Biochemist: A lone histidine sits on a helix in this largely hydrophobic site on carbon monoxide dehydrogenase from Nocardioidaceae.

The target sequence, possibly a single domain, is MRFQGERQVQAPATRVWAALHDRDVLREIITGCEDMRPLTGGVYAATLAARVGPMADSYRGTFSITDVRDGSDLRVRVEAKGRCGRLSVDLRVRLLDTPGHCSTTLRYDAEATVGGLVSRLGRAALTVAGGHFTGCFFRDLDRALRHEVSVGTPSLAV

The starting 63-residue minibinder is MRELLKEYKDEESGQKVEFFKEDGEYYVTIYDKDGKPYTFPILKKDFEEYSEEIAMILFFLFQ

Predicted complex (target, then binder):
């Protein structure tokens, strides 16, 4: 199942690139992320959780970030498993700087594979869910980039 | 016309999943944290066998 598109982010490409490599930023903008631990070579162990009343589930897995072209192209691979199923994502991201506007076009192309009971939702539901996740991710990324600038003192974060 | 069959609700967040039948067809709606609804057709058999699991998956995907 494939998801592709592009979004405008109101920040220079260098700042977007830095945010996509910042564990604290990623932990904040990835919905449901409770834990994110570095392993080795750009690989992270992560736990994503959902709780609804007496029902709860968590997905445990890894994601890896590989820089295909420094400052512009990266690849993210996710493998996650929980009680109700499993998810695999292969994401490619390209940043296209927009000179004169202090903005970046983020072009993405993801391929997702689902297994177990997750696959029973059907393609239409999974497509809409992917769109919802993407919308939330970019809204939160854009907010994080604006907040970091206004609070932001990257010098203080050191 | 719309018959509510089953509901799963998180009272803390207000998110919910509703299974219903309309004109002989089976559907599920997930409401996200902003209250926006997303409605999908489902098989009667999948509702009968996996309604709880489907609801949990939808809560996870739309949180």
């Amino acid at each position: 199942m494939r998801f592709q598109g592009e979004r405008q982010v109101q920040a220079p490409a260098t700042r977007v690139w830095a945010a996509l490599h910042d564990r604290d930023v990623l932990r904040e903008i990835i919905t449901g992320c409770e834990d994110m631990r570095p392993l080795t070579g750009g690989v992270y162990a992560a736990t994503l959780a959902a709780r609804v009343g007496p029902m709860a589930d968590s997905y445990r897995g890894t994601f890896s970030i590989t820089d295909v072209r420094d400052g512009s192209d990266l690849r993210v691979r996710v493998e996650a498993k929980g009680r109700c199923g499993r998810l695999s994502v292969d994401l490619r991201v390209r940043l296209l700087d927009t000179p004169g506007h202090c903005s970046t076009t983020l072009r993405y192309d993801a391929e997702a594979t689902v297994g177990g009971l997750v696959s029973r939702l059907g393609r239409a539901a999974l497509t809409v869910a992917g769109g919802h996740f993407t919308g939330c991710f970019f809204r939160d990324l854009d907010r994080a980039l604006r907040h970091e600038v206004s609070v932001g003192t990257p010098s203080l974060a050191v | 016309m719309r018959e509510l069959l089953k509901e799963y609700k998180d009272e803390e967040s207000g998110q919910k999943v509703e299974f219903f039948k309309e004109d002989g067809e089976y559907y599920v709606t997930i409401y996200d944290k902003d209250g926006k609804p997303y409605t999908f057709p489902i098989l009667k058999k999948d509702f009968e066998e996996y309604s709880e699991e489907i609801a949990m998956i939808l809560f996870f995907l739309f949180q």

How do they meet?

Structural biologist: The binder's helix and sheet cover that histidine, H132, and the surface beside it. Every structure here is modelled, and every verdict on binding is a prediction drawn from the modelled interface, with nothing measured.

Biochemist: What about F to Y at position 40?

Structural biologist: The binder's F40 reaches from a strand to target A125 and V128. The mutant underperforms the start badly in silico, with no reliable pose. That nonpolar patch probably accommodates a hydroxyl poorly.

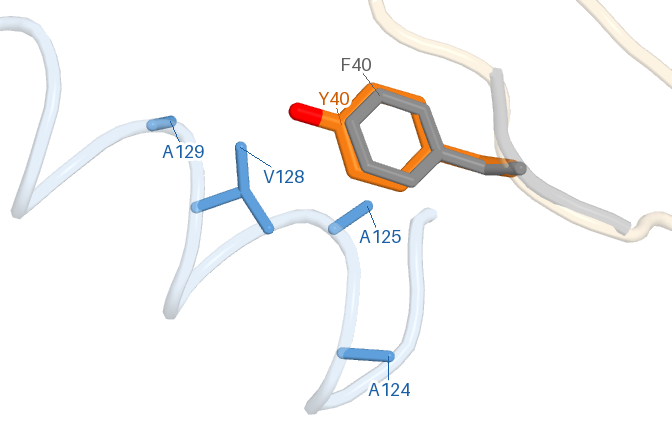
F to Y at position 40 near target A125 and V128, with the old side chain gray, the new orange and the target blue. Throughout, dashed lines are the polar contacts of just the one model drawn; a bond that most other predictions lack is treated as absent in the text.

Biochemist: And that same mutation with L to Q at position 61?

Structural biologist: The binder's helical L61 rests against target A129. This pair also underperforms in silico. The drop is smaller, but with no dependable pose I wouldn't infer that glutamine helps.

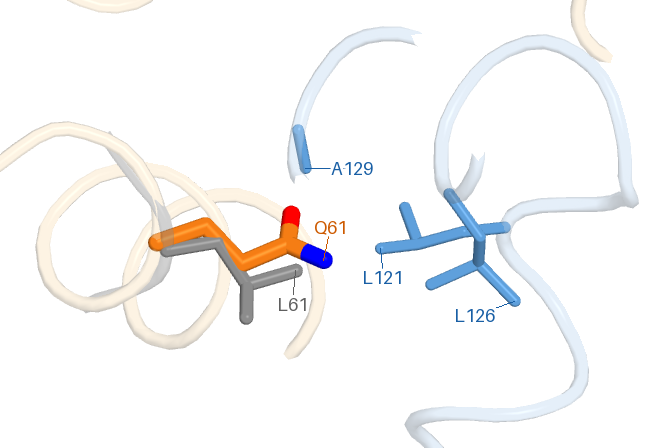
L to Q at position 61 near target L121, L126 and A129.

Biochemist: F to S at position 60, with F to I at 62?

Structural biologist: Binder F60 lies on the target's strand residues L48, A49, A50 and Y59. Binder F62 covers target V128, A129 and H132, with a backbone hydrogen bond to the histidine. In silico, the mutant heavily underperforms and has no convincing placement. Losing both rings likely strips away much hydrophobic packing.

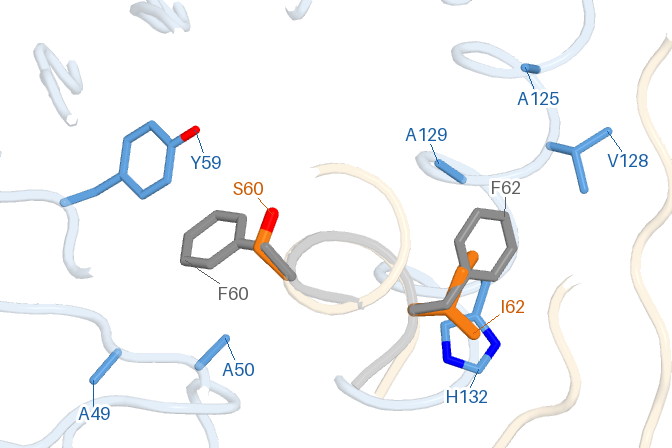
F to S at position 60 and F to I at 62 near target A50, Y59 and H132.

Biochemist: F to Y at position 40 again, with L to T at 58?

Structural biologist: Binder L58 touches target L121, near the patch under F40. The combination underperforms sharply in silico, leaving the pose uncertain. The tyrosine alone does likewise, so threonine's effect is unknown.

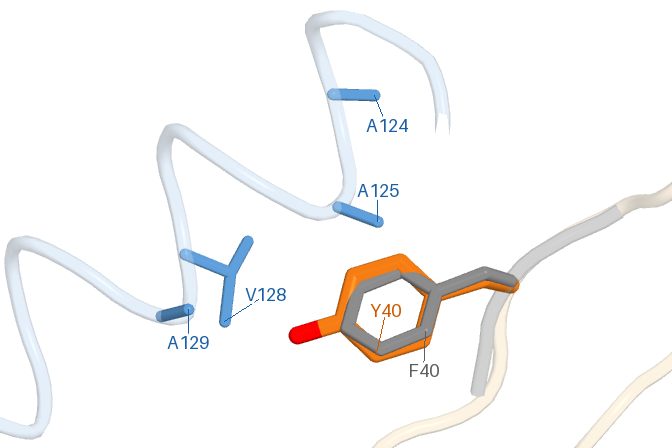
F to Y at position 40 beside target A124, A125, V128 and A129.

Biochemist: M to R at position 56?

Structural biologist: The binder's M56 leans from the helix onto target M55, A56 and D57. Arginine outperforms it in silico, giving a new running best. It still touches M55 and hydrogen-bonds to the target backbone at P54, M55 and A56. Those bonds plausibly outweigh the like charge of target R83 nearby. Elsewhere, binder Q63 gains a backbone hydrogen bond to H132, while binder E52 leaves M55.

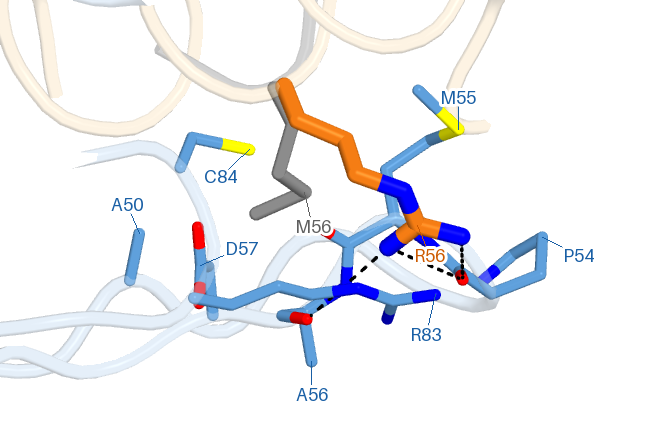
M to R at position 56 near target P54, M55, A56 and R83.

Biochemist: D to N at position 10, with D to E at 32?

Structural biologist: Both sit on binder strands. D10 touches target V52 and hydrogen-bonds to the backbone of G53, while D32 grazes target H132. The mutant greatly underperforms the running best in silico and cannot be placed reliably. Asparagine may accept that hydrogen bond less well, but the mutations aren't separated here.

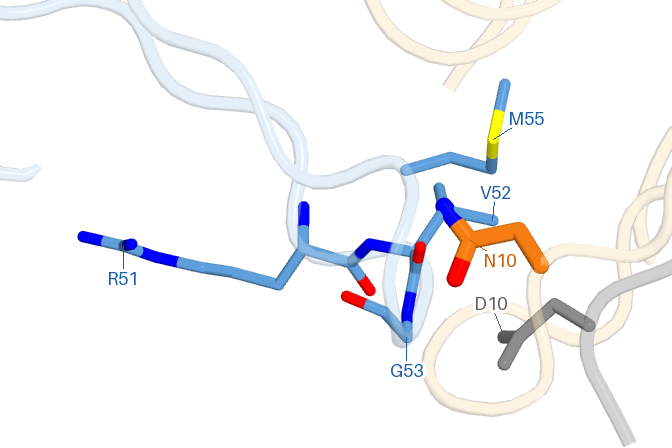
D to N at position 10 near target V52 and G53.

Biochemist: D to E at position 32, with Y to H at 38?

Structural biologist: Binder Y38, also on a strand, touches target V128 and hydrogen-bonds to H132. This pair outperforms the running best in silico, and both mutations carry forward. Binder H38 keeps the V128 contact without the hydrogen bond, and E32 only brushes H132, so the contacts don't explain the gain. It does cast suspicion on the asparagine in the previous mutant.

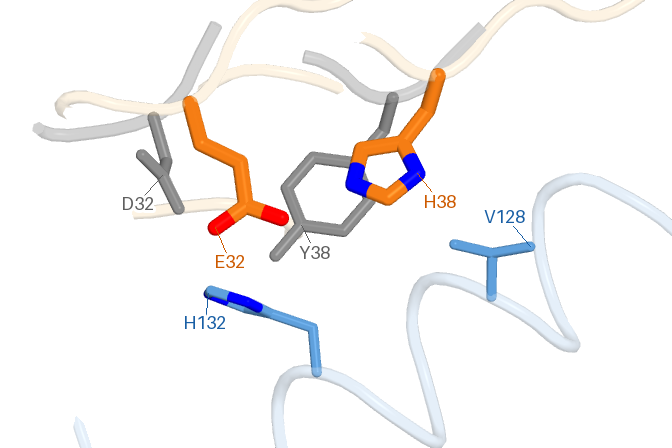
Y to H at position 38 and D to E at 32 near target V128 and H132.

Biochemist: E to K at position 25?

Structural biologist: Binder E25 has no lasting contact with the target. In silico the mutant roughly ties the running best, which stays. Lysine makes no steady contact either, which likely explains the tolerance, although binder E32 now packs against H132 and hydrogen-bonds to it.

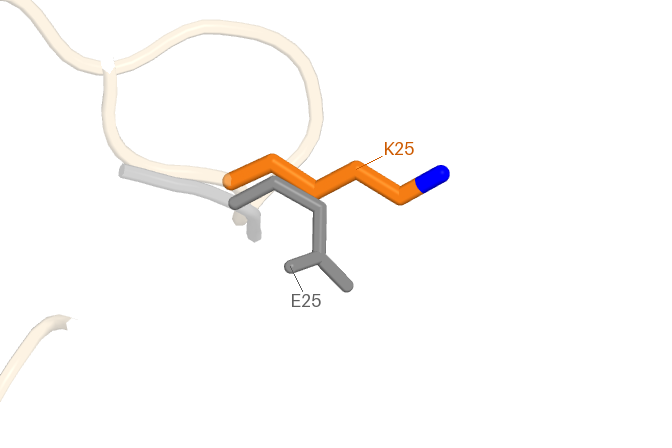
E to K at position 25, with no target residue close enough to draw.

Biochemist: Y to N at position 50?

Structural biologist: The binder's Y50 lies across target L117 and R120. Asparagine underperforms it in silico. It scarcely reaches either, suggesting that a broad ring suits the leucine and the arginine's long stem.

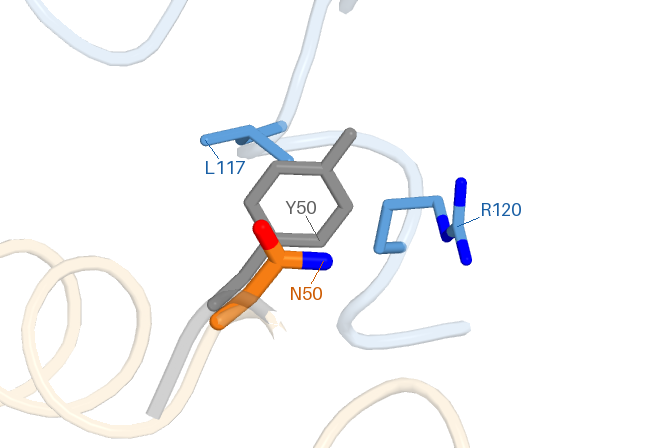
Y to N at position 50 near target L117 and R120.

Biochemist: L to P at position 61?

Structural biologist: That is the binder leucine on target A129. The mutant underperforms severely in silico, with no trustworthy pose. Proline lacks a backbone NH and may distort the helix that carries F60 and F62.

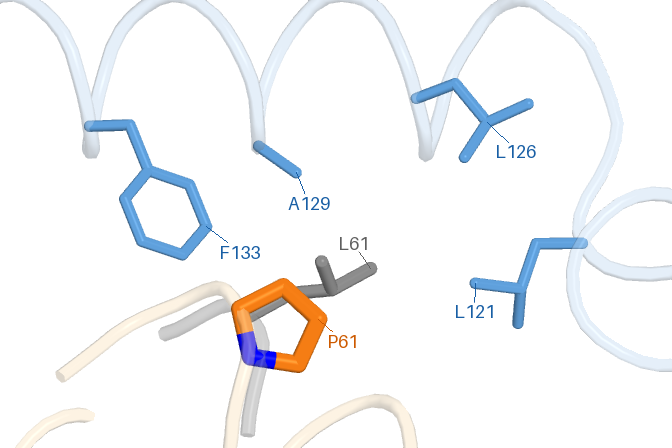
L to P at position 61 near target L121, A129 and F133.

Biochemist: F to I at position 40, with Q to T at 63?

Structural biologist: Binder F40 now spans target A124, A125 and V128. The binder's terminal Q63 touches target T31 and A50, hydrogen-bonds to the backbone of A49, and uses its own backbone to bond to H132. In silico the pair underperforms by a wide margin, and its placement is unclear. Either shorter, branched side chain might fail to reach its partners.

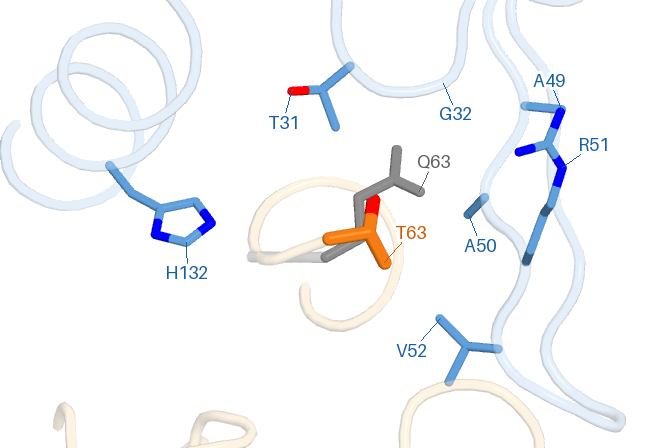
Q to T at position 63 near target T31, A49, A50 and H132.

Biochemist: F to H at both positions 60 and 62?

Structural biologist: These binder rings cover the target's strands and its helix around A129, respectively. The mutant strongly underperforms in silico, without a credible pose. Histidine is aromatic but smaller and more polar, so hydrophobic bulk probably matters at one or both positions.

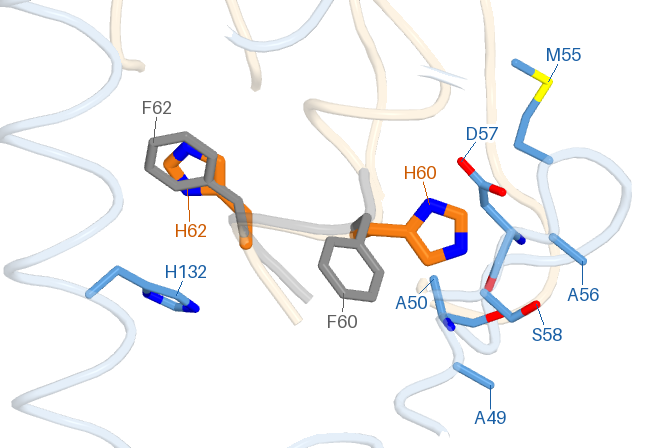
F to H at positions 60 and 62 near target A49, A50 and H132.

Biochemist: I to L at position 54, with L to Y at 58?

Structural biologist: On the binder helix, I54 skims target L121 and L58 packs against it. This mutant far outperforms the running best in silico and replaces it. Binder Y58 reaches both L121 and A125, L54 lightly meets L117, R120 and L121, and E32 settles against H132. Fuller coverage of the target helix is a likely reason, though neither mutation can take the credit alone.

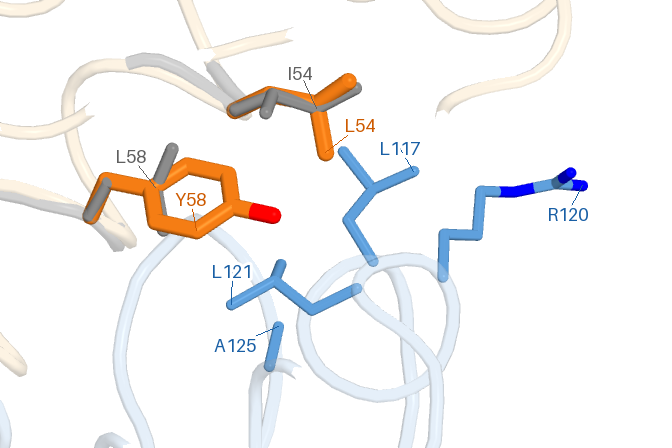
L to Y at position 58 and I to L at 54 near target L117, R120, L121 and A125.

Biochemist: L to S at position 54?

Structural biologist: That binder leucine has only those glancing contacts with target L117, R120 and L121. Serine underperforms it drastically in silico, and no firm pose emerges. Such light contacts hardly explain it; perhaps leucine also supports the binder's own packing.

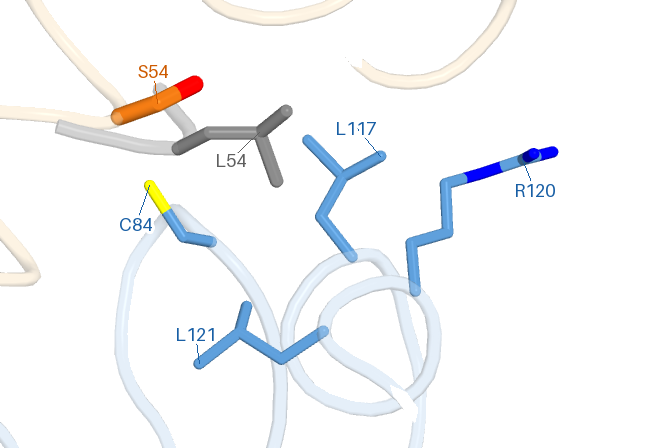
L to S at position 54 near target L117, R120 and L121.

Biochemist: E to M at position 32, with Q to M at 63?

Structural biologist: Binder E32 rests on target H132, and Q63 on target T31 and A50, with hydrogen bonds to A49 and H132. The result is about level in silico, so the running best stands. Both methionines keep the packing, and M63 retains the backbone bond to H132. It loses the A49 hydrogen bond but packs against target G32 and A49, while binder F60 slips off A49. Gains and losses may cancel.

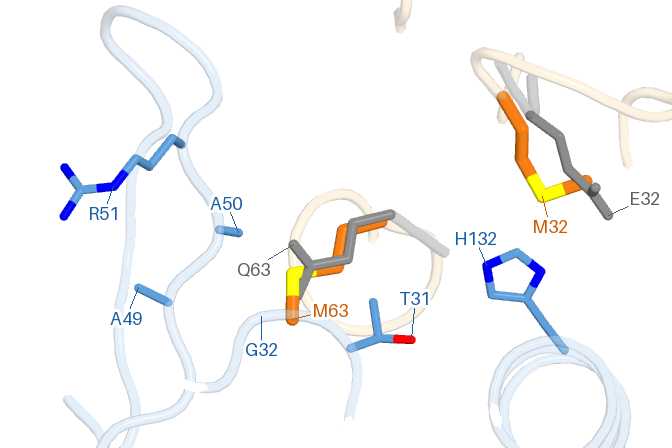
Q to M at position 63 and E to M at 32 near target T31, A49 and H132.

Biochemist: D to H at position 10, with A to S at 55?

Structural biologist: Binder D10 touches target V52, and binder A55 just reaches target M55. In silico, this pair falls far short, underperforming the running best. Binder H10 trades V52 for a hydrogen bond to the backbone of target R51, and S55 makes no steady contact. The binder also loses Y8's packing on M55, E32's on H132 and R56's bond to P54, suggesting a poorer fit along the target loop.

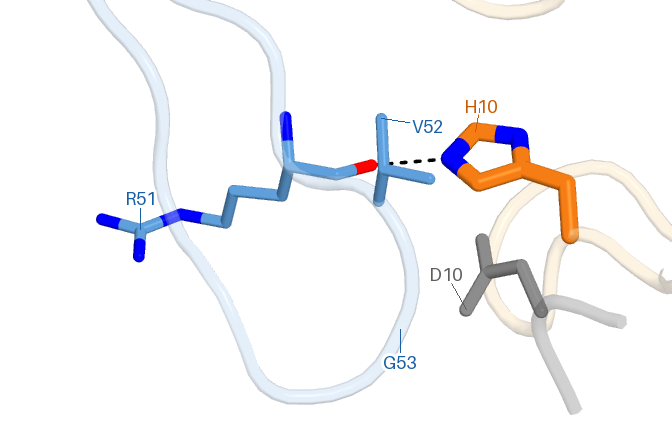
D to H at position 10 near target R51, V52 and G53.

Biochemist: F to W at position 40, with A to S at 55?

Structural biologist: The binder's ring covers target A124, A125 and V128, and its alanine grazes target M55. The mutant underperforms badly in silico, with its pose unresolved. Tryptophan may be too bulky, but the serine could contribute.

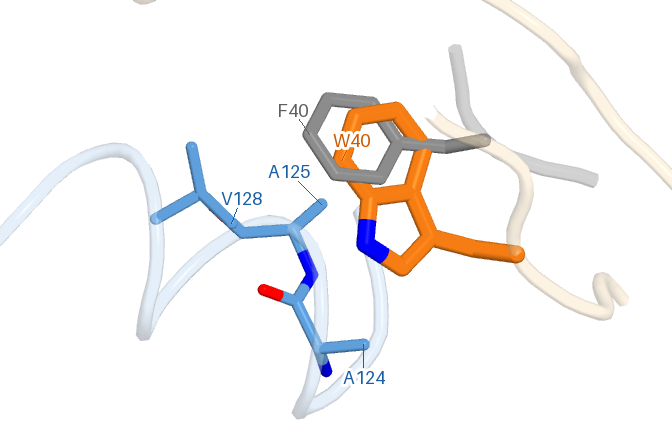
F to W at position 40 near target A124, A125 and V128.

Biochemist: F to S at position 40?

Structural biologist: This removes the binder's ring from that same patch. It underperforms steeply in silico and yields no reliable pose. Serine presumably leaves the patch uncovered; together with the other substitutions, that suggests a need for both phenylalanine's size and its nonpolar character.

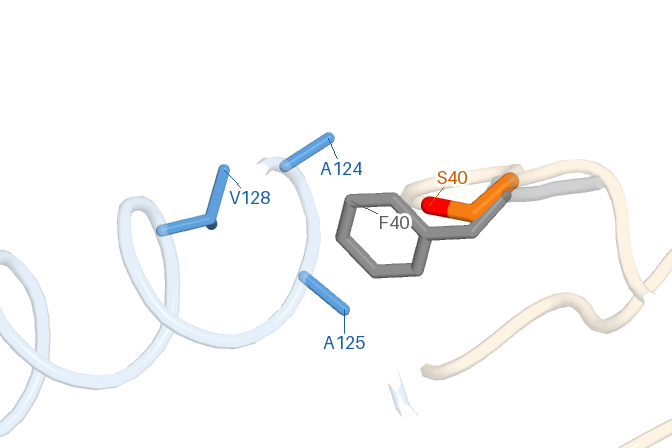
F to S at position 40 near target A124, A125 and V128.

Biochemist: Which design is best overall?

Structural biologist: The one carrying E32, H38, L54, R56 and Y58. It far outperforms the start in silico and has a confidently predicted interface.

Its sequence is MRELLKEYKDEESGQKVEFFKEDGEYYVTIYEKDGKPHTFPILKKDFEEYSEELARIYFFLFQ

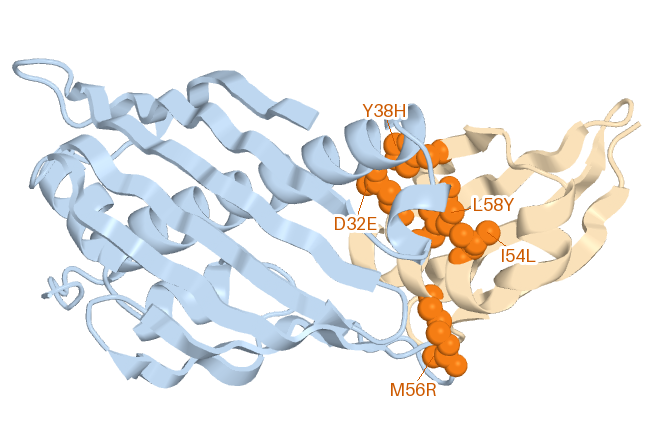
The final complex, with the target pale blue, the binder pale orange and side chains that differ from the start as orange spheres.

Biochemist: What does this target want from a binder?

Structural biologist: The predictions favor hydrophobic coverage of the target helix from L117 to H132. On the binder, that means phenylalanine at 40, tyrosine at 50, leucine at 54 paired with tyrosine at 58, and leucine at 61, with F60 and F62 bridging the target's strands and helix. Binder I57 adds packing and D46 forms a salt bridge with target R120, though neither is varied.

Along the target loop, they favor arginine at binder position 56 for backbone hydrogen bonds, and keeping D10 and A55. Glutamate at 32 with histidine at 38 suits the edge near H132, while 25, 32 and 63 allow some variation. They argue against replacing F40, putting proline at 61, shrinking 50 or 54 to small polar residues, or giving up the phenylalanines at 60 and 62 together.